Designing a minibinder against a BrnT family toxin

The target, a BrnT family toxin: MVYTDIQQWRCLVYIESLEIDDHILDKIETKHGITFEEVEEACLSDRRHIRRSREGLYKLFSQTAAGRYVLVVLVYLGSGNWKVVTAREMTDMERRLYSKATGGE

The starting design, an 89-residue minibinder: MSEEERKRRRKEVRRLFRELHELAFKIYAKIKHKAATPEEIEEFLEEYRELRRRVSELPEGEVPERDRAKLARLLARVKALLEEAERQQ

Predicted structure:
């Protein structure tokens, strides 16, 4: 499992491509006020914190380049390819937990 | 323009938004990780040219100016990312 463990760790941290359905792209921009560029920044940020959730979903807590606190929900599709399920701003509780997890404010 | 034609145009514009965003991200990720190969850059360039062609084929009067502006910004973003990826070679 050594090779598999290394690849899983890099895949959990390593995002090569993002897919998104058209209606999700519209929803995050119109209803949540998050641009896809902000999702991209969040996903590749050194300040991201990724947690596995149920049913193959991952919660990516991060900040945009401008410092905006966002949550991106992803599903892994394999080979470094991920699909964006949704994105929104963090709640106050999530921001506090994120700050503790990343050692910063 | 008929209602069906307007719906078809809106769908095509939204597909172009999505495809341009997805292409931009693939290139951005390769730049971030300094990992693009010459073959991958050529594939990205071909994808960019095809998307640029599809945008150019949109009838001028059938796409709202706001959407045309967004398509232009996304094309410019992809082009800039491709240029950066090439400089990393």
């Amino acid at each position: 499992m050594v090779y598999t463990d290394i690849q899983q760790w890099r895949c959990l941290v390593y995002i090569e491509s993002l897919e998104i359905d058209d209606h999700i792209l519209d929803k995050i921009e119109t209803k949540h006020g998050i641009t896809f560029e902000e999702v991209e920044e969040a996903c590749l940020s050194d300040r991201r914190h990724i947690r596995r959730s149920r049913e193959g979903l991952y919660k990516l807590f991060s900040q945009t380049a401008a410092g905006r606190y966002v949550l991106v929900v992803l599903v892994y599709l394999g080979s470094g390819n991920w699909k964006v399920v949704t994105a929104r701003e963090m709640t106050d509780m999530e921001r506090r937990l994120y700050s503790k997890a990343t050692g910063g404010e | 323009m008929s209602e069906e034609e307007r719906k078809r145009r809106r769908k095509e514009v939204r597909r172009l938004f999505r495809e341009l965003h997805e292409l931009a991200f693939k290139i951005y990720a390769k730049i971030k990780h300094k990992a693009a190969t010459p073959e991958e850059i050529e594939e990205f360039l071909e994808e960019y040219r095809e998307l640029r062609r599809r945008v150019s084929e949109l009838p001028e009067g059938e796409v709202p100016e706001r959407d045309r502006a967004k398509l232009a910004r996304l094309l410019a973003r992809v082009k800039a990312l491709l240029e950066e990826a090439e400089r990393q070679q």

The site on the target combines a loop and strand, from Val13 to Ile20, with neighboring helices. Nonpolar side chains such as Leu18, Leu25, Phe36 and Leu44 lie among acidic ones such as Glu16, Asp22, Glu37 and Glu40. The binder meets this surface with its first and third helices.

All structures and effects on binding described here are computed, not measured. Each mutant is made from the running best, initially the starting design, and compared with it.

What happens with R14K and R77E together? The binder's Arg14, in helix 1, forms a salt bridge with target Asp26, and its Arg77, in helix 3, pairs with target Glu40 and rests against Glu37. The mutant is predicted to destabilize the complex greatly, and no reliable binding arrangement emerges. Placing a glutamate beside target acids probably causes repulsion, although shortening residue 14 may also matter.

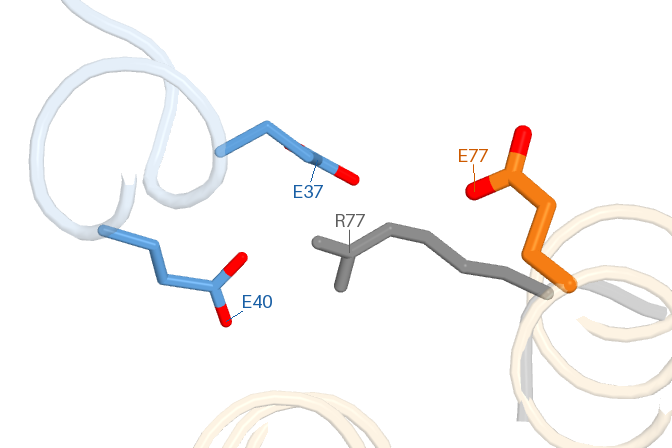
R77E is laid onto the earlier design's pose near target Glu37 and Glu40, with the old side chain gray, the new one orange and target residues blue. Each close-up shows one of several predicted models, with close polar atoms joined by dashes; the discussion ignores those that don't recur across predictions.

What does A29G do, given that the binder's Ala29, in helix 1, lies against target Glu16? It is predicted to impair binding. The glycine only grazes target Leu44, the binder shifts, and its Arg18 loses contact with target Ile20 and Asp22. The missing methyl group may have helped seat the helix, which glycine also tends to loosen.

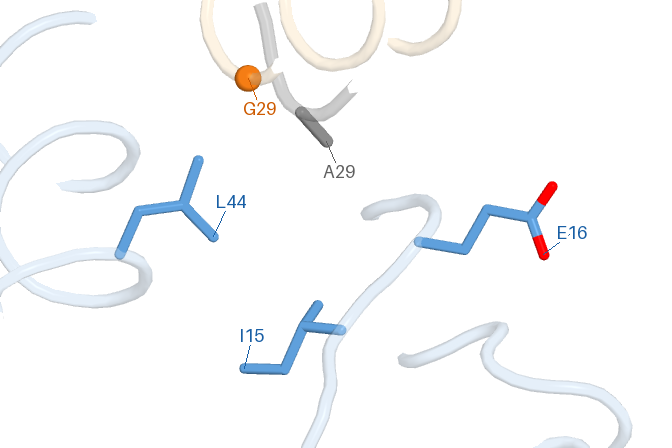
A29G is shown with target Ile15, Glu16 and Leu44.

How do F25H and L74A fare? The binder's Phe25, in helix 1, covers target Ile15 through Leu18, Glu40 and Leu44, while its Leu74, in helix 3, just brushes target Glu37. Together they are predicted to impair binding severely, leaving the binder's placement uncertain. A smaller, polar ring likely suits this broad patch poorly, but the loss of leucine could contribute.

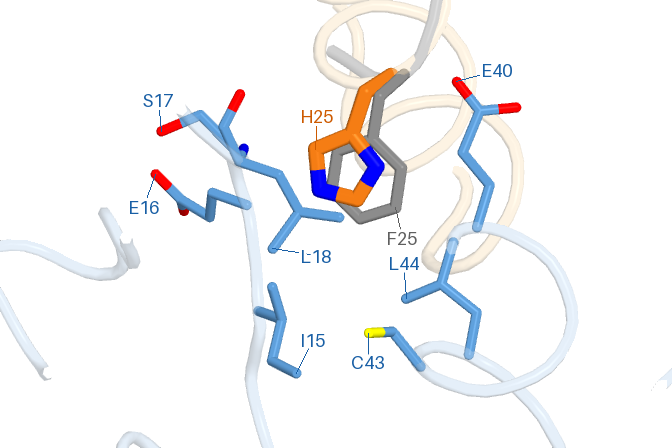
F25H is laid onto the earlier design's pose among target residues including Ile15, Leu18, Glu40 and Leu44.

What follows from E22Q with H33M? In helix 1, the binder's Glu22 touches target Glu19 and hydrogen bonds to the backbone of Ile20, while binder His33 meets target Tyr14. This pair is predicted to destabilize the complex. Glutamine keeps the hydrogen bond but leaves Glu19, methionine still meets Tyr14, and binder Arg18 packs less closely with target Asp22. These small changes do not single out either mutation.

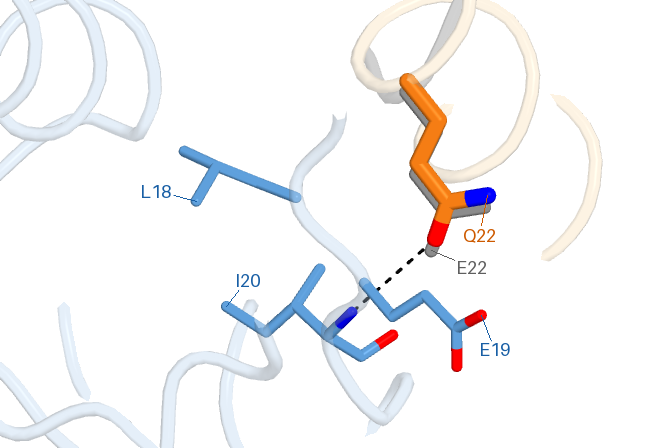
E22Q is shown with target Leu18, Glu19 and Ile20.

What about R18H with F25A? The binder's Arg18, in helix 1, lies on target Ile20 and forms a salt bridge with Asp22, and binder Phe25 spans the patch between target Ile15 and Leu44. The mutant is predicted to destabilize the complex greatly and cannot be placed with confidence. Giving up a positive charge and a large nonpolar surface at once is a plausible cause.

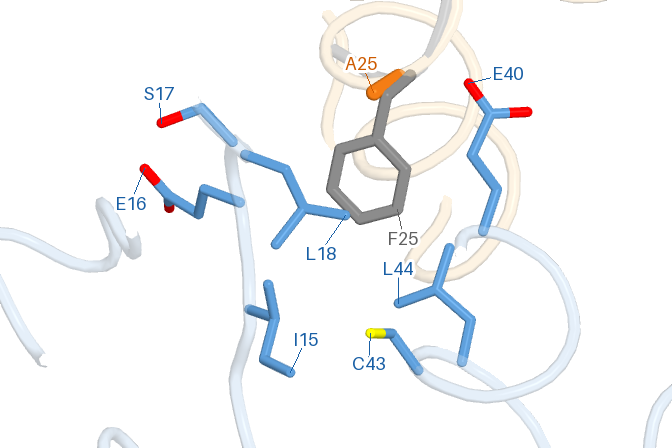
F25A is laid onto the earlier design's pose among target residues including Ile15, Leu18, Glu40 and Leu44.

What does E22L do alone, replacing the binder glutamate that contacts target Glu19 and the Ile20 backbone? It is predicted to improve binding and becomes the running best. Leucine gives up the hydrogen bond but reaches target Leu18 and Phe36 as well as Glu19. Binder Arg18, Phe25 and Ala29 also gain contacts with target Leu25, Cys43 and Leu44, respectively. Nonpolar packing seems to serve this spot better than a negative charge on an already acidic surface.

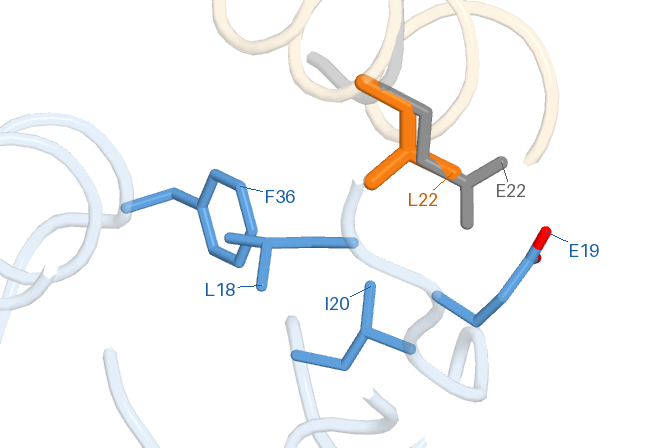
E22L is shown with target Leu18, Glu19, Ile20 and Phe36.

What comes of adding H21Y and A35T? The binder's His21, in helix 1, sits against target Leu25 and Phe36, whereas its loop residue Ala35 has no lasting target contact. The pair is predicted to stabilize the complex, and both mutations are carried forward. Tyrosine keeps the old contacts, adds target Glu37, and hydrogen bonds to Glu29 and Glu37, while threonine only skims target Glu16. Binder His33 gains a hydrogen bond to Glu16, and binder Tyr28 leaves target Glu40. The larger ring and its hydroxyl look like the main contributors, though neither mutation is tested alone.

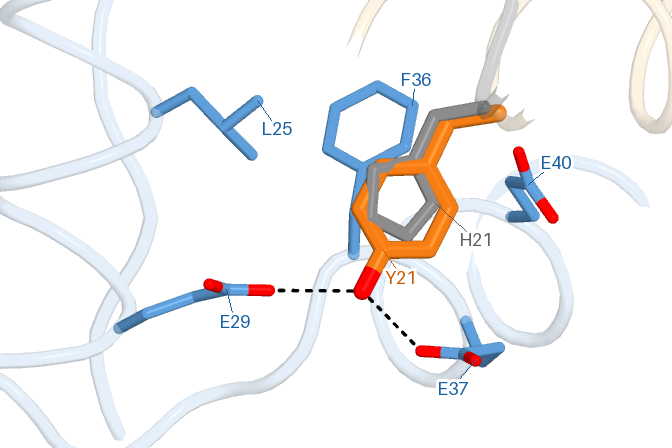
H21Y is shown with target Leu25, Glu29, Phe36, Glu37 and Glu40.

How does the running best respond to Y28H and H33Y? Its Tyr28, in helix 1, touches target Leu44, and its His33 meets target Tyr14 and hydrogen bonds to Glu16. This mutant is predicted to improve binding and takes over as the running best. The new His28 keeps Leu44 and hydrogen bonds to target Glu40, while Tyr33 lies along target Tyr14 to Glu16 and bonds to the Ile15 backbone. Binder Lys32 also bonds to the Leu44 backbone. These gains presumably outweigh the lost hydrogen bond from binder Tyr21 to target Glu29 and the lost contact of binder Arg77 with target Glu37.

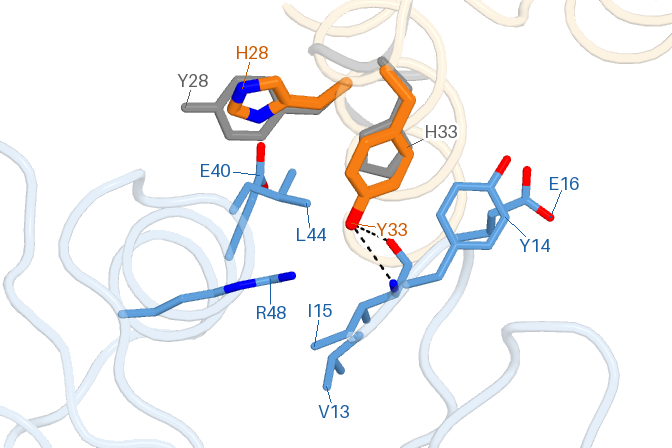
H33Y and Y28H are shown with target residues including Tyr14, Ile15, Glu16, Glu40 and Leu44.

What is the effect of R14H, now that binder Arg14 only brushes target Asp22? Predicted binding is essentially unchanged, so the running best stays. Histidine makes no lasting contact, and binder Arg18 slips off target Ile20. Position 14 appears peripheral in this design.

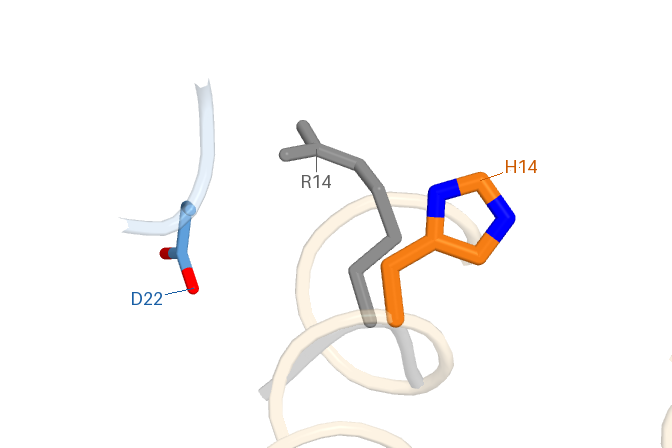
R14H is shown with target Asp22.

What happens with A29S, where the binder's alanine touches target Glu16 and Leu44? The complex is predicted to be about as stable, and the mutation is not kept. Serine retains both contacts and hydrogen bonds to the target Ile15 backbone, but binder Tyr33 loses its own bond there and its packing with Ile15 and Glu16. One interaction seems to be traded for another.

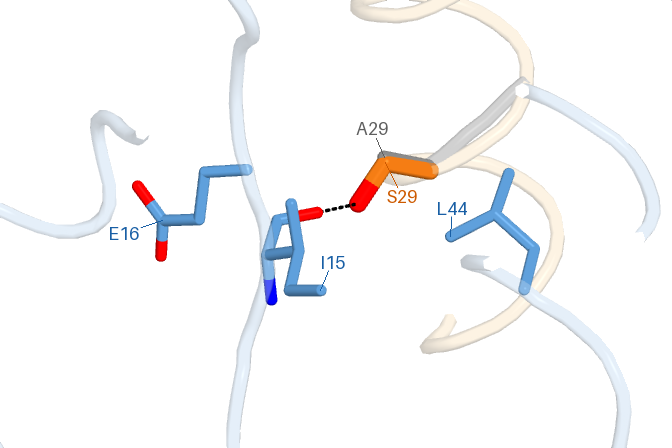
A29S is shown with target Ile15, Glu16 and Leu44.

How do L22H and R77N fare, when binder Leu22 rests on target Leu18 and Phe36 and binder Arg77 pairs with target Glu40? They are predicted to impair binding severely. Histidine only grazes target Ser17 and Leu18, and asparagine makes no lasting contact. Binder Arg18 also loses packing, and binder His28 loses its hydrogen bond to Glu40. A polar ring probably fits the leucine's nonpolar seat poorly, perhaps compounded by the missing salt bridge.

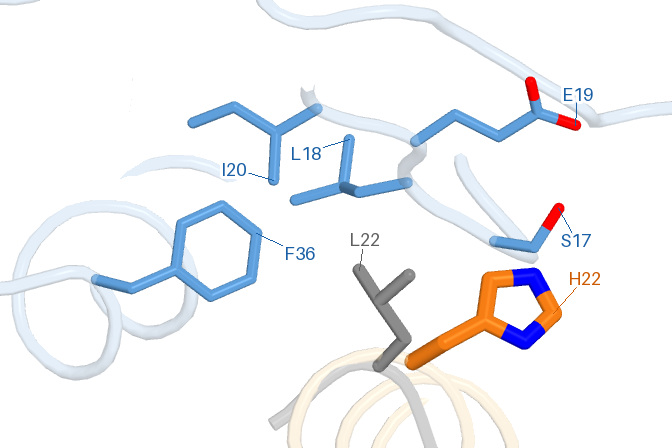
L22H is shown with target Ser17 through Ile20 and Phe36.

What do R18V and F25L do? Binder Arg18 lies across target Ile20 and Leu25 and pairs with Asp22, while binder Phe25 covers its broad patch, now including target Cys43. The mutant is predicted to destabilize the complex greatly, with no dependable binding arrangement. Both replacements are nonpolar but smaller, so lost reach, charge or aromatic surface could each be responsible.

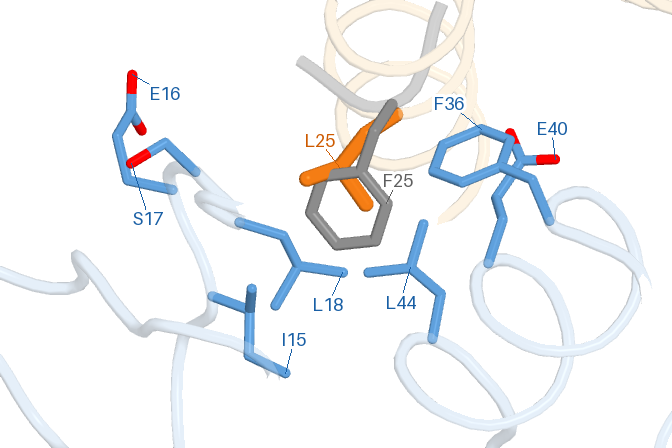
F25L is shown with target residues including Ile15, Leu18, Phe36 and Leu44.

What if Y33H returns histidine to the place where binder Tyr33 lines target Tyr14 to Glu16 and bonds to the Ile15 backbone? Predicted binding hardly changes, and tyrosine stays. Histidine exchanges those contacts for a hydrogen bond to Glu16. This suggests that Y28H supplied much of the earlier joint gain.

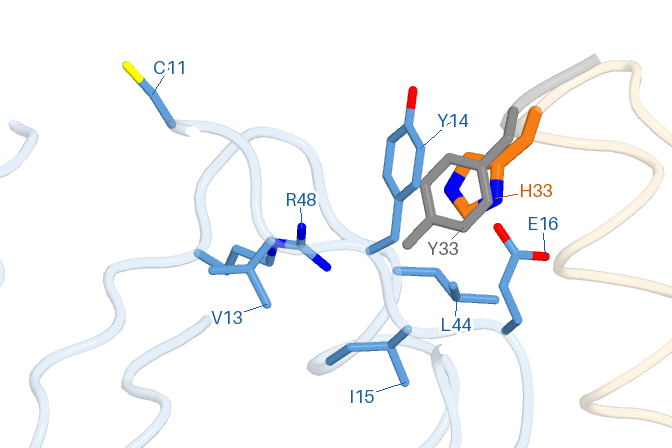
Y33H is shown with target residues including Tyr14, Ile15 and Glu16.

What results from L22I with R77M, replacing the binder's leucine on target Leu18 and Phe36 and its arginine at target Glu40? The pair is predicted to impair binding severely. Isoleucine scarcely reaches Leu18, and methionine only skims target Glu37. Binder His28 loses Glu40, although binder Tyr21 gains a hydrogen bond to Glu37. Isoleucine branches nearer the backbone, so shape may matter at position 22, but its effect cannot be separated from that of the lost charge.

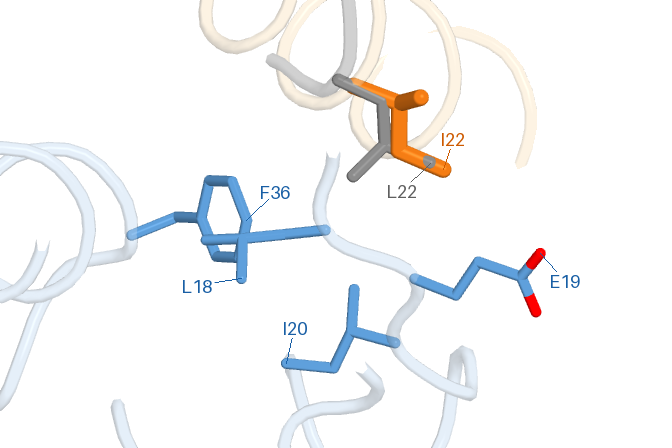
L22I is shown with target Leu18, Glu19, Ile20 and Phe36.

What about R14A with R18E? Binder Arg14 brushes target Asp22, while binder Arg18 forms a salt bridge with it and touches target Ile20 and Leu25. This mutant is predicted to destabilize the complex. Alanine touches Asp22 and glutamate bonds to its backbone, but the new negative charge sits close to target Asp21. Binder Leu22 also leaves target Leu18 and Phe36. Charge reversal beside the acids is the likelier cause.

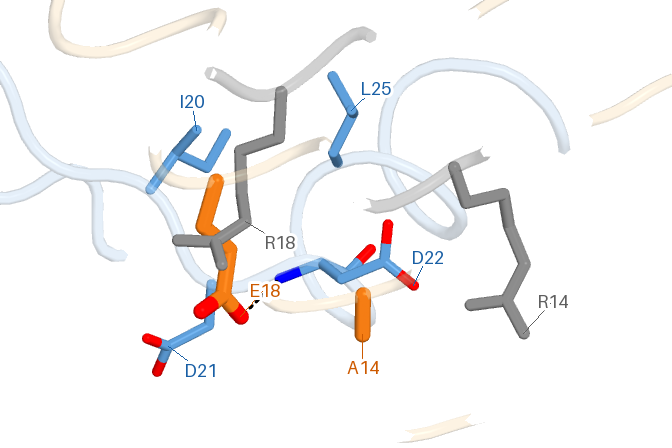
R18E and R14A are shown with target Ile20, Asp21, Asp22 and Leu25.

How does Y33H fare alongside R77Q, with binder Tyr33 lying along target Tyr14 to Glu16 and binder Arg77 paired with target Glu40? The combination is predicted to impair binding. Histidine touches Tyr14 and bonds to Glu16, glutamine hardly reaches Glu40, and binder Ala29 leaves target Leu44. Since Y33H alone is neutral, the lost salt bridge is the likely cost in this setting.

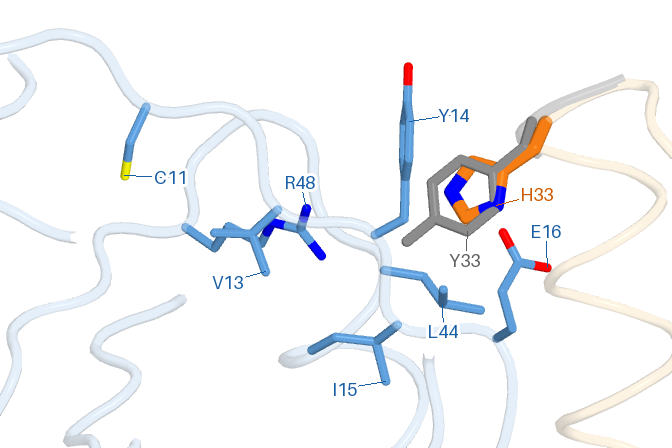
Y33H, from the double mutant, is shown with target residues including Tyr14, Glu16 and Leu44.

What follows from A29L and K70I? Binder Ala29 touches target Glu16 and Leu44, and binder Lys70, in helix 3, just reaches target Glu29. The mutant is predicted to destabilize the complex greatly. Leucine keeps only Glu16, and isoleucine makes no lasting contact. Binder Phe25 loses target Glu16 and Cys43, and binder Lys26 loses target Ser17. Bulk at position 29 may prop the helix away from the target, though K70I could share responsibility.

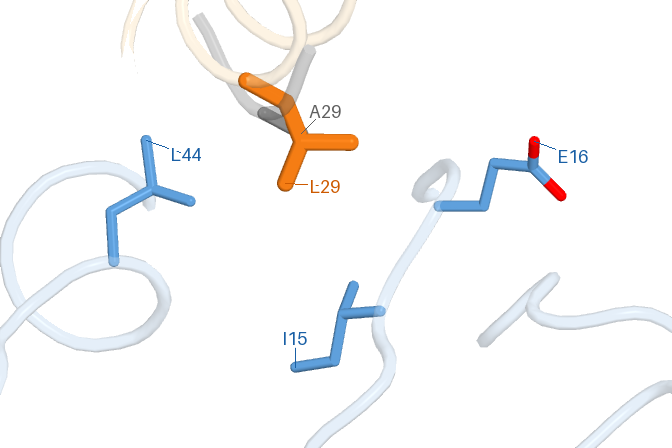
A29L is shown with target Ile15, Glu16 and Leu44.

What do P38R and L45R do in the binder's helix 2, where neither Pro38 nor Leu45 has a lasting target contact? They are predicted to leave binding much the same and are not kept. Neither arginine engages the target, so added positive charge apparently offers little away from the interface.

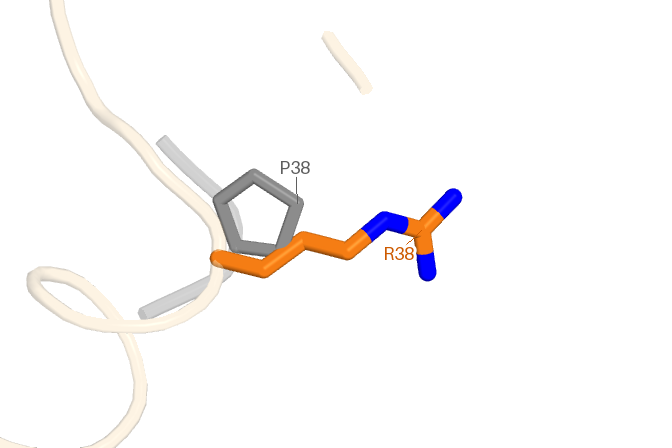
P38R is shown with no target residue close enough to draw.

What happens with R18K and R77N? Binder Arg18 touches target Ile20 and Leu25 and pairs with Asp22, while binder Arg77 pairs with target Glu40. Predicted stability is about the same, and the running best stays. Lysine preserves the salt bridge and nonpolar contacts and adds a hydrogen bond to the Ile20 backbone. Asparagine makes no lasting contact, and binder Lys32 loses its bond to the target Leu44 backbone. The Glu40 salt bridge thus seems dispensable here, possibly because lysine compensates.

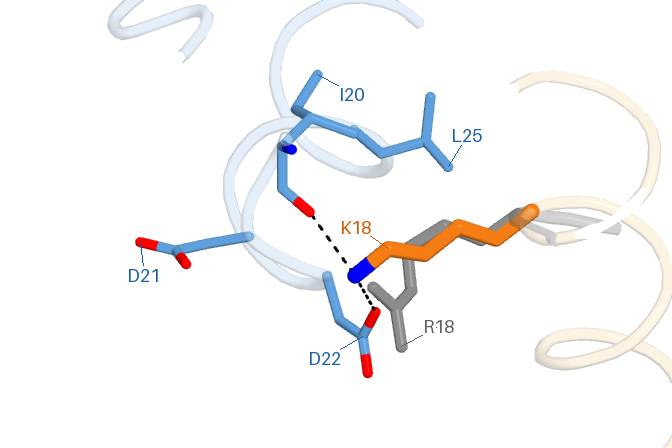
R18K is shown with target Ile20, Asp21, Asp22 and Leu25.

The best design overall carries H21Y, E22L, Y28H, H33Y and A35T. Together they are predicted to improve binding greatly over the start, with a confidently modelled interface.

Its sequence: MSEEERKRRRKEVRRLFRELYLLAFKIHAKIKYKTATPEEIEEFLEEYRELRRRVSELPEGEVPERDRAKLARLLARVKALLEEAERQQ

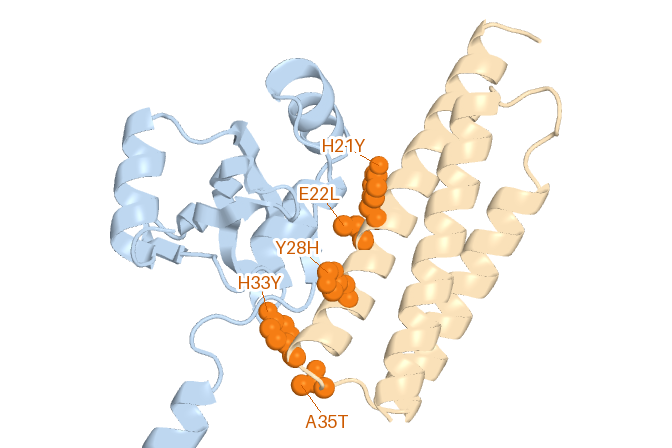
The final complex is shown with the target pale blue, the binder pale orange and the side chains that differ from the start as orange spheres.

The predictions favor a binder whose first helix presents a nonpolar center: Phe25 across target Ile15, Leu18, Cys43 and Leu44; Leu22 on target Leu18 and Phe36; and Tyr21 on target Leu25, Phe36 and Glu37. Only the leucine's benefit is isolated, but every mutant lacking Phe25 fares far worse.

Around that center, they favor partners for the target's acids: arginine or lysine at binder position 18 for Asp22, histidine at 28 for Glu40, and the unvaried lysine at 32 for Asp46. Binder Arg77 also pairs with Glu40 and seems worth keeping, though one mutant tolerates its loss. Position 29 suits alanine or serine, and position 33 accepts tyrosine or histidine. The predictions disfavor glycine at 29 and, on the less certain evidence of paired mutations, bulk at 29, smaller side chains at 25, histidine or isoleucine at 22, and negative charge at 18 or 77.